Tuning an antibody against a ribosomal L7ae-like protein

The starting design is an antibody Fv that lies across strands, loops and a neighboring helix of the 50S ribosomal protein L7ae-like protein from Bacillota. Every structure and binding outcome here is computed rather than measured.

Target: MAVHENKVIGLKQTVKAIKQNRAKLVYVAEDANSSLTGPVVEICNKKEIDVEYVKTSRELGLLNGISVCAAVVCILK

Starting design: VH: QVQLVQSGAEVKKPGSSVKVSCKASGGNVFYRLISWVRQAPGQGLEYLGWIMAVFGEAKYNEKFKGRVTITADKSTSTAYMELSSLRSEDTAVYYCARIVIGPGPHDGGYYWGQGTMVTVSS VL: DVVMTQSPLSLPVTLGQPASISCRSSQSVVNSNGNNRLYWFQQRPGQSPRRLIYKASNRDSGVPDRFSGSGSGTDFTLKISRVEAEDVGVYYCMQDVSDPATFGQGTKLEIK

Predicted complex (target, then binder):
């Protein structure tokens, strides 16, 4: 079983968490559309929030217990 | 800059097990994709497996079928690789490494630990 | 497993001259986003490996611009435009498009 962590899934929820200073670490799928994920990575860089890459958006979705692809997942403080 | 620091060299007898530790100087390896790679003396690099402990996932090179176990401990910020049923062919330097597909924003690190020599001899 | 084949395995080079190392994969290393999941590592004598290149052609921070990577699909090249004494070591290509990640055999670069 996956270890339970407070998290949000997806671009919109991740950006919200970042702006609210609730983001601890952001996982980004390397195969996701960079026009969508690039701005998130840039915001993380400016706010010194760690980014970790996962190989595929399918894998990122599966690792977080959803049946669809996930471009980003944010671990909360 | 984050560094991976590994446990010290070990001398082991055939049939025993070894557990190598790997700790980041900053941050917590529990949240990172940590790979394990080995290099027998005078030879090339061989991939053992990886862990992303935050998601409860580890994957192994099937060559080692059941002999390798990769774990991480959140409270101590330490990753471990355990290799069981040791043989003389397992004599190698064992590395933990962050294999990051692209550059992380401020983390900067595509680091290999300093390596842990494991010698298996009678 | 994806087999990575390097050539040459031994590369003696005169200081200041170019060097070129080839890496060929048994199947495409291109992911669904079109990225080549191909890396180059340098291992100096007695040291841990160091990543030089990711996604076939992108240099890591701090890697001299005399190192360049090129290629796509199954055929890749690492070039050193002017070899320096500090470049002595073994160079490995690696793919991570398929598990397990696999390395080439290594190319030992020596100054002759």
């Amino acid at each position: 079983m996956a270890v339970h962590e407070n998290k949000v899934i997806g671009l919109k929820q991740t950006v919200k968490a970042i702006k609210q200073n609730r983001a601890k670490l952001v996982y980004v799928a390397e195969d996701a559309n960079s026009s969508l994920t690039g701005p998130v990575v840039e915001i993380c860089n400016k706010k010194e929030i760690d980014v970790e890459y996962v190989k595929t958006s399918r894998e990122l979705g599966l690792l977080n217990g959803i049946s669809v692809c996930a471009a980003v997942v944010c671990i909360l403080k | 800059q984050v560094q991976l620091v590994q446990s010290g060299a070990e001398v082991k007898k055939p049939g025993s097990s070894v557990k190598v530790s790997c700790k980041a100087s900053g941050g917590n390896v529990f949240y990172r994709l940590i790979s394990w790679v080995r290099q027998a003396p005078g030879q090339g690099l061989e991939y053992l497996g990886w862990i992303m402990a935050v998601f409860g996932e580890a994957k192994y090179n099937e060559k080692f079928k059941g002999r390798v176990t990769i774990t991480a401990d959140k409270s101590t910020s330490t990753a471990y690789m355990e290799l069981s049923s040791l043989r003389s062919e397992d004599t190698a330097v064992y590395y933990c490494a962050r294999i990051v597909i692209g550059p992380g924003p401020h983390d900067g690190g595509y680091y290999w630990g300093q390596g842990t020599m494991v010698t298996v001899s009678s | 497993d994806v087999v990575m084949t390097q050539s040459p395995l031994s590369l003696p080079v005169t200081l200041g001259q170019p060097a070129s190392i080839s890496c060929r994969s048994s199947q495409s290393v291109v992911n669904s986003n079109g990225n080549n999941r191909l890396y180059w590592f340098q291992q100096r004598p007695g040291q841990s490996p160091r990543r030089l290149i990711y996604k076939a052609s992108n240099r890591d921070s701090g890697v001299p611009d005399r190192f360049s990577g090129s290629g796509s699909g199954t055929d890749f090249t690492l070039k050193i435009s002017r070899v320096e004494a500090e470049d002595v070591g073994v160079y490995y290509c690696m793919q991570d498009v398929s598990d397990p990640a696999t390395f080439g055999q290594g190319t030992k670069l020596e100054i002759k």

Numbering runs sequentially along each chain. Heavy-chain F55 rests on target Y27, L60, L63 and N64, while heavy-chain R32 and R98 form salt bridges with target E52. The light chain gathers around target E30, D31 and K55. Each step mutates the parent sequence, the best design so far.

Problem: What does heavy-chain Y31E do?

Solution: It ranks far lower. The tyrosine hydrogen-bonds to target E5 and K24 and packs against L25, whereas the variant cannot be placed reliably. In this background, those contacts seem hard to spare.

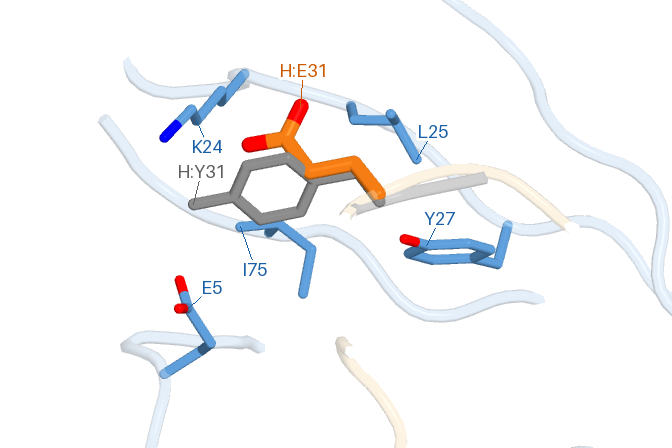
Heavy-chain Y31E overlaid on the earlier pose near target E5, K24 and L25, with the old side chain gray, the new orange and target residues blue. Throughout, dashed lines are the polar contacts of just the one model drawn; the text goes by what most predictions agree on, which may be fewer bonds.

Problem: How do heavy-chain R32L and I101P fare?

Solution: The predicted effect is strongly negative, with no dependable pose. Leucine cannot replace the arginine's salt bridges to target D50 and E52, and proline may distort the loop touching target E30, Y53 and K55. Either could be responsible.

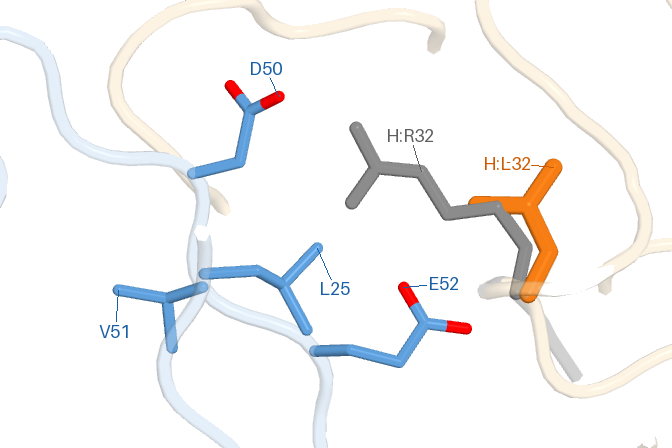
Heavy-chain R32L beside target D50 and E52.

Problem: What about heavy-chain I101L with light-chain R37Y?

Solution: The pair is expected to enhance affinity and enters the parent sequence. Leucine keeps target Y53 and K55 while trading E30 for V54. Tyrosine still touches target K55 and adds a hydrogen bond to E30. Removing a positive charge beside that lysine may also help, although light-chain D99 loses its salt bridge there.

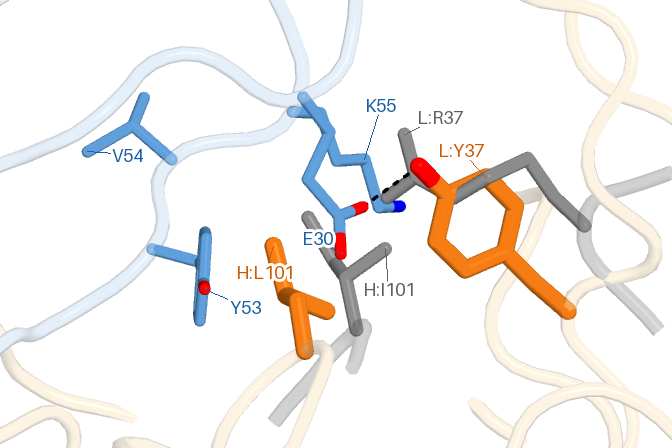
Heavy-chain I101L and light-chain R37Y with target E30, Y53, V54 and K55.

Problem: What follows from heavy-chain F30W and light-chain Y37H?

Solution: The ranking hardly moves, so the parent sequence stays. Tryptophan adds a hydrogen bond to target E5, while histidine loses the one to target E30 and only grazes K55. Gain and loss may cancel.

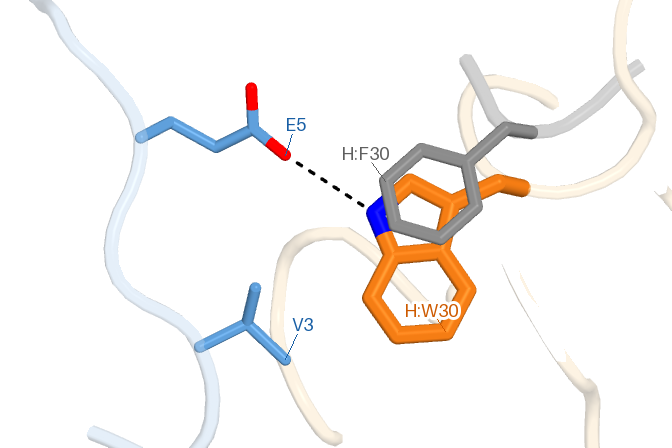
Heavy-chain F30W near target V3 and E5.

Problem: How do heavy-chain P105Y and light-chain N33D compare?

Solution: This variant is predicted to bind more weakly. Tyrosine exchanges target V51 for Y53. Aspartate gives up a hydrogen bond to the target K55 backbone and puts a negative charge against D31, a plausible penalty. Light-chain Y37 also loses its bond to target E30.

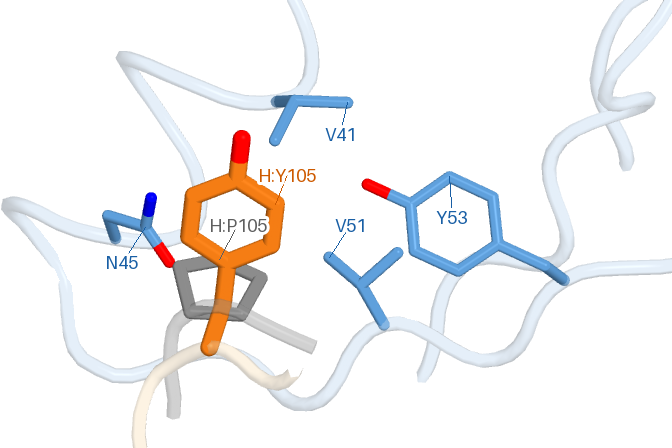
Heavy-chain P105Y among target V41, N45, V51 and Y53.

Problem: What happens with heavy-chain M52Y?

Solution: The design is predicted to bind much more tightly and becomes the parent sequence. Methionine only brushes the target. Tyrosine packs against target Y27, V54 and L63 and hydrogen-bonds to the Y53 backbone, while heavy-chain W50 now reaches target L63. The ring probably fills out this hydrophobic patch.

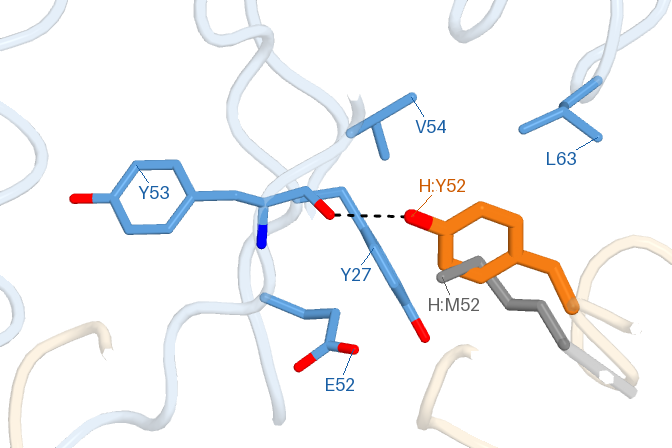
Heavy-chain M52Y with target Y27, Y53, V54 and L63.

Problem: What do heavy-chain Y31L and P103R bring?

Solution: They are expected to reduce affinity. Leucine retains packing against target K24 and L25 but cannot make tyrosine's hydrogen bonds to E5 and K24. Position 103 skims target Y53 either way, making the lost bonds the likelier, though unproven, cause.

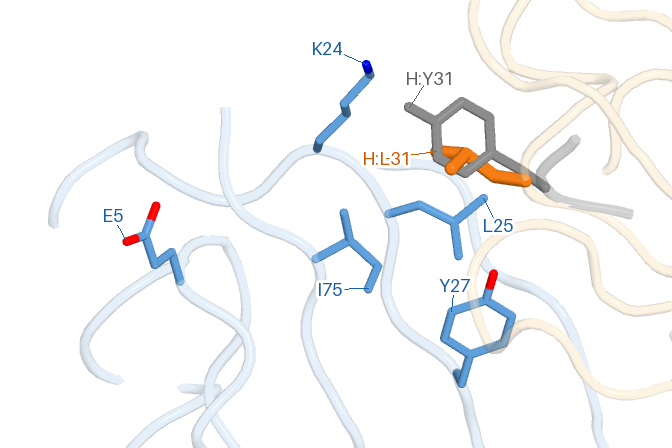
Heavy-chain Y31L near target E5, K24 and L25.

Problem: How about heavy-chain F30R and F55L?

Solution: The pair ranks far lower. Arginine gains a salt bridge to target E5 but approaches the positive K24. Leucine keeps target Y27 and L63 while losing L60 and N64. Repulsion and reduced coverage may both contribute.

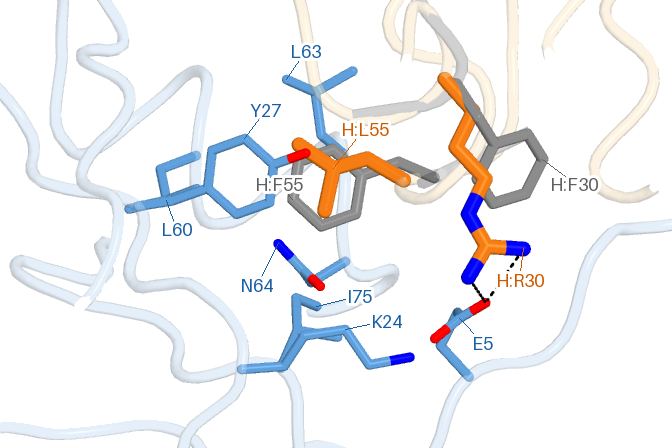
Heavy-chain F55L and F30R with target E5, K24, Y27, L60 and L63.

Problem: What results from heavy-chain F30L and R98G?

Solution: Predicted affinity falls sharply, and no convincing pose emerges. The mutations remove a ring lying against target E5 and an arginine paired with target E52. Losing that salt bridge is a plausible cause, but it is not tested alone.

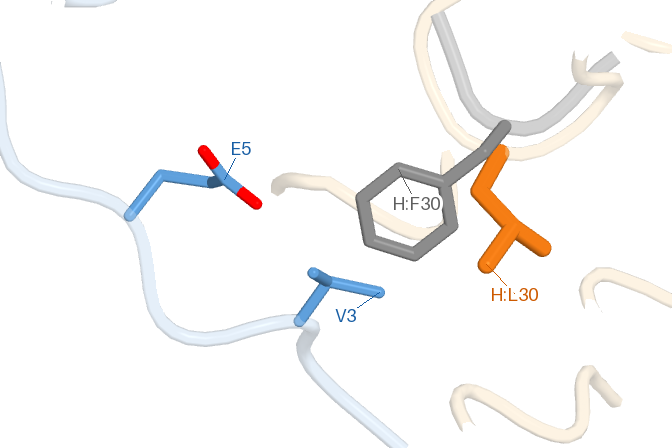
Heavy-chain F30L beside target V3 and E5.

Problem: Where do heavy-chain Y31I and light-chain Y37E land?

Solution: They rank far lower, and the binding position is uncertain. Both remove hydrogen-bonding tyrosines, the first at target E5 and K24, the second at target E30. The new glutamate might also repel E30.

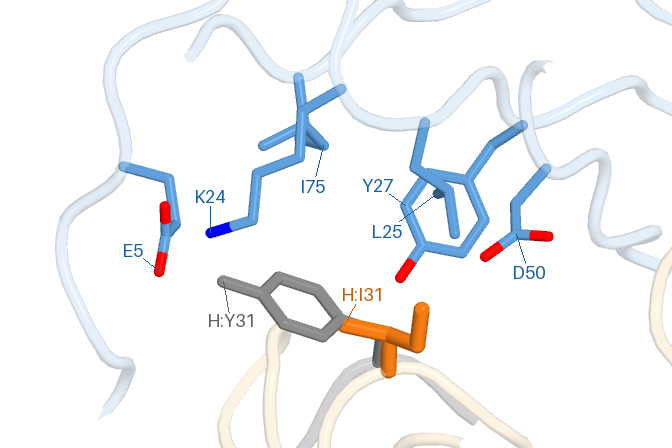
Heavy-chain Y31I near target E5, K24 and L25.

Problem: What is the effect of heavy-chain F30Y and Y52L?

Solution: Much weaker binding is predicted. Position 30 shifts from target E5 to V3. Leucine scarcely reaches target Y27 and L63 and loses the Y53 backbone bond. This fits a need for a ring at 52, though both mutations may matter.

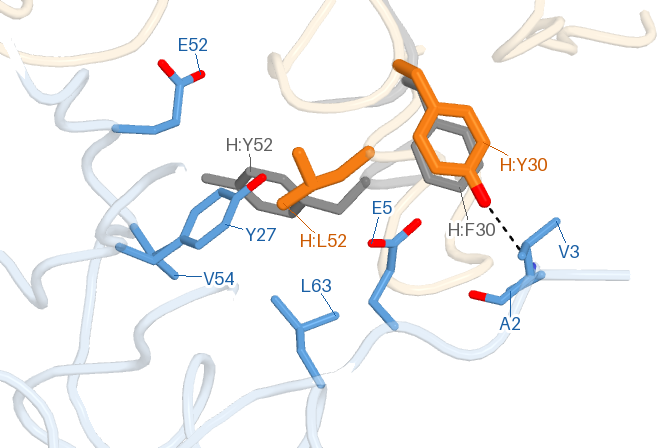
Heavy-chain Y52L and F30Y with target V3, E5, Y27 and L63.

Problem: What do heavy-chain Y31E and L33K do together?

Solution: The predicted effect is positive, and both join the parent sequence. Glutamate forms a salt bridge with target K24 and keeps the backbone bond to Y27, while heavy-chain N28 gains hydrogen bonds to target K24 and D50. Lysine loses a backbone bond to target E52 and sits near the positive K55, so its contacts do not explain the gain. Y31E alone ranks far lower in the starting design, suggesting that it depends on L33K, the intervening mutations, or both.

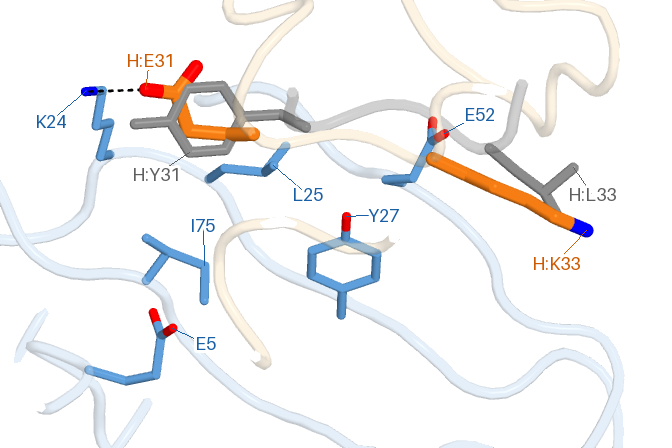
Heavy-chain Y31E and L33K with target K24, Y27 and E52.

Problem: How do heavy-chain H106K and light-chain S98Q fare?

Solution: Predicted affinity is essentially unchanged, and neither is kept. Neither position touches the target consistently, before or after.

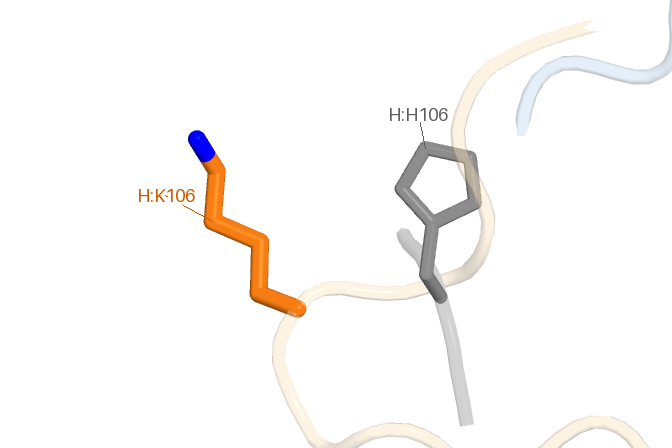
Heavy-chain H106K, with the old binder overlaid on the new pose and no target residue close enough to draw.

Problem: What about heavy-chain N28W and F55W?

Solution: They are expected to reduce affinity greatly. Position 28 loses its hydrogen bonds to target K24 and D50. Position 55 gains one to target N64 but loses V73 and I75, so the larger ring may fit this surface less well.

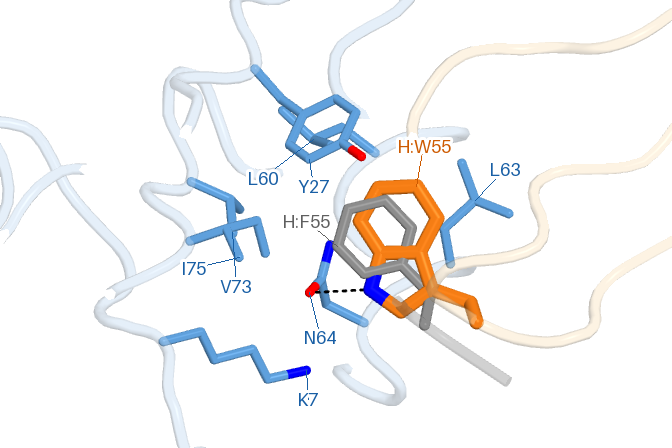
Heavy-chain F55W among target Y27, N64, V73 and I75.

Problem: What comes of heavy-chain Y52F and light-chain D96E?

Solution: The variant ranks about level, and the parent sequence stands. Phenylalanine keeps target Y27 and L63 and adds V54, while glutamate preserves the salt bridge to target K55. The ring at 52 appears to matter more than its hydroxyl.

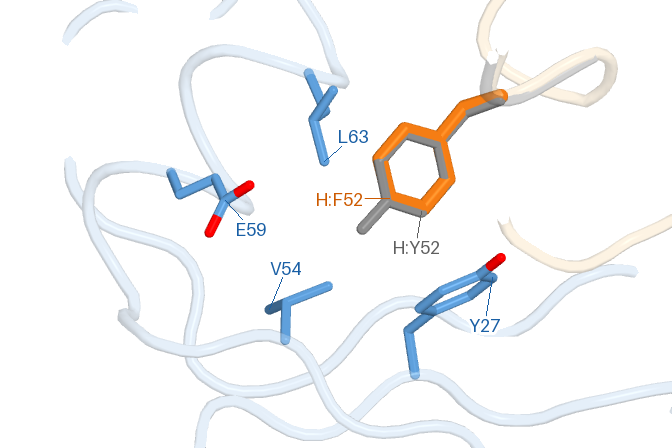
Heavy-chain Y52F with target Y27, V54 and L63.

Problem: What if light-chain D96E comes with light-chain S32R?

Solution: The predicted effect is strongly negative. Arginine gains a salt bridge to target D31 and glutamate keeps one to K55, so local contacts do not explain it. Farther away, heavy-chain F55 loses target L60 and V73, perhaps reflecting a shifted fit.

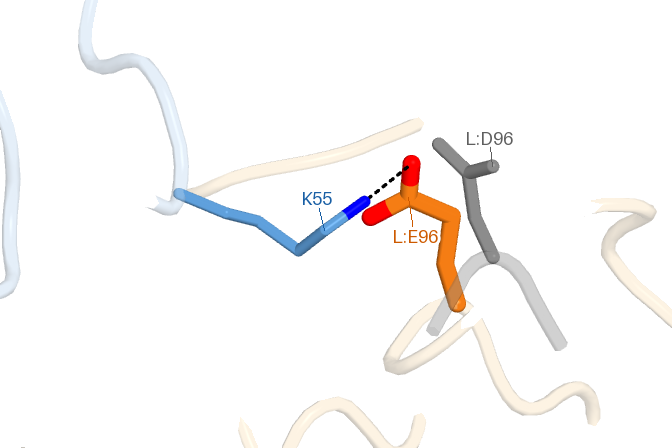
Light-chain D96E beside target K55.

Problem: How do heavy-chain R32Y and P103Y compare?

Solution: They rank far lower. Tyrosine at 32 replaces salt bridges to target D50 and E52 with a hydrogen bond to D50, and heavy-chain N28 loses its hold on target K24 and D50. Position 103 stays peripheral, so the acidic patch probably prefers a positive partner at 32.

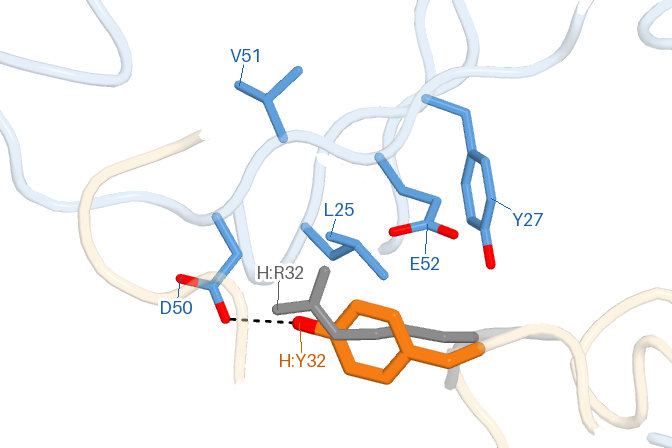
Heavy-chain R32Y near target L25, D50 and E52.

The best design carries heavy-chain Y31E, L33K, M52Y and I101L with light-chain R37Y. It ranks far higher than the start, and its interface is confidently predicted.

Final design: VH: QVQLVQSGAEVKKPGSSVKVSCKASGGNVFERKISWVRQAPGQGLEYLGWIYAVFGEAKYNEKFKGRVTITADKSTSTAYMELSSLRSEDTAVYYCARIVLGPGPHDGGYYWGQGTMVTVSS VL: DVVMTQSPLSLPVTLGQPASISCRSSQSVVNSNGNNYLYWFQQRPGQSPRRLIYKASNRDSGVPDRFSGSGSGTDFTLKISRVEAEDVGVYYCMQDVSDPATFGQGTKLEIK

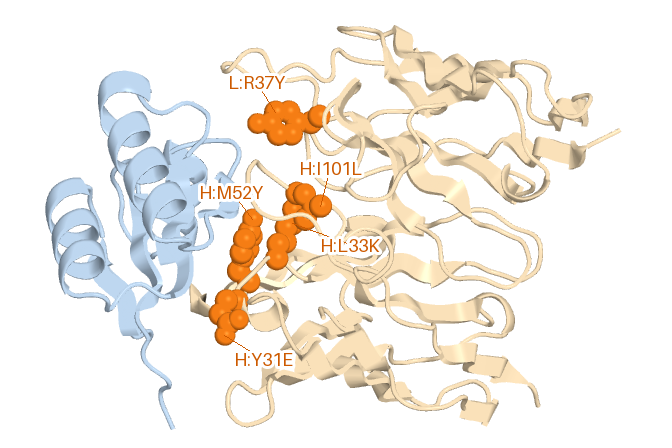
The final complex, with the target pale blue, the binder pale orange and mutated side chains as orange spheres.

The predictions favor aromatic rings on the hydrophobic patch around target Y27 and L63: tyrosine or phenylalanine at heavy-chain 52, and phenylalanine at heavy-chain 55. Around them, they favor complementary polar partners. Heavy-chain R32 and R98 meet the acidic patch at target E52, light-chain Y37 and K55 meet target E30, and an acid at light-chain 96 meets target K55. Near target K24, heavy-chain N28 supplies hydrogen bonds, and heavy-chain 31 suits tyrosine or, in the later background with heavy-chain K33, glutamate.

The warnings are less certain because they come from paired mutations. The predictions disfavor leucine at heavy-chain 52 or 55, tryptophan at heavy-chain 28 and 55 together, aliphatic residues at heavy-chain 31, removing either arginine that meets target E52, and adding acids beside target E30 and D31.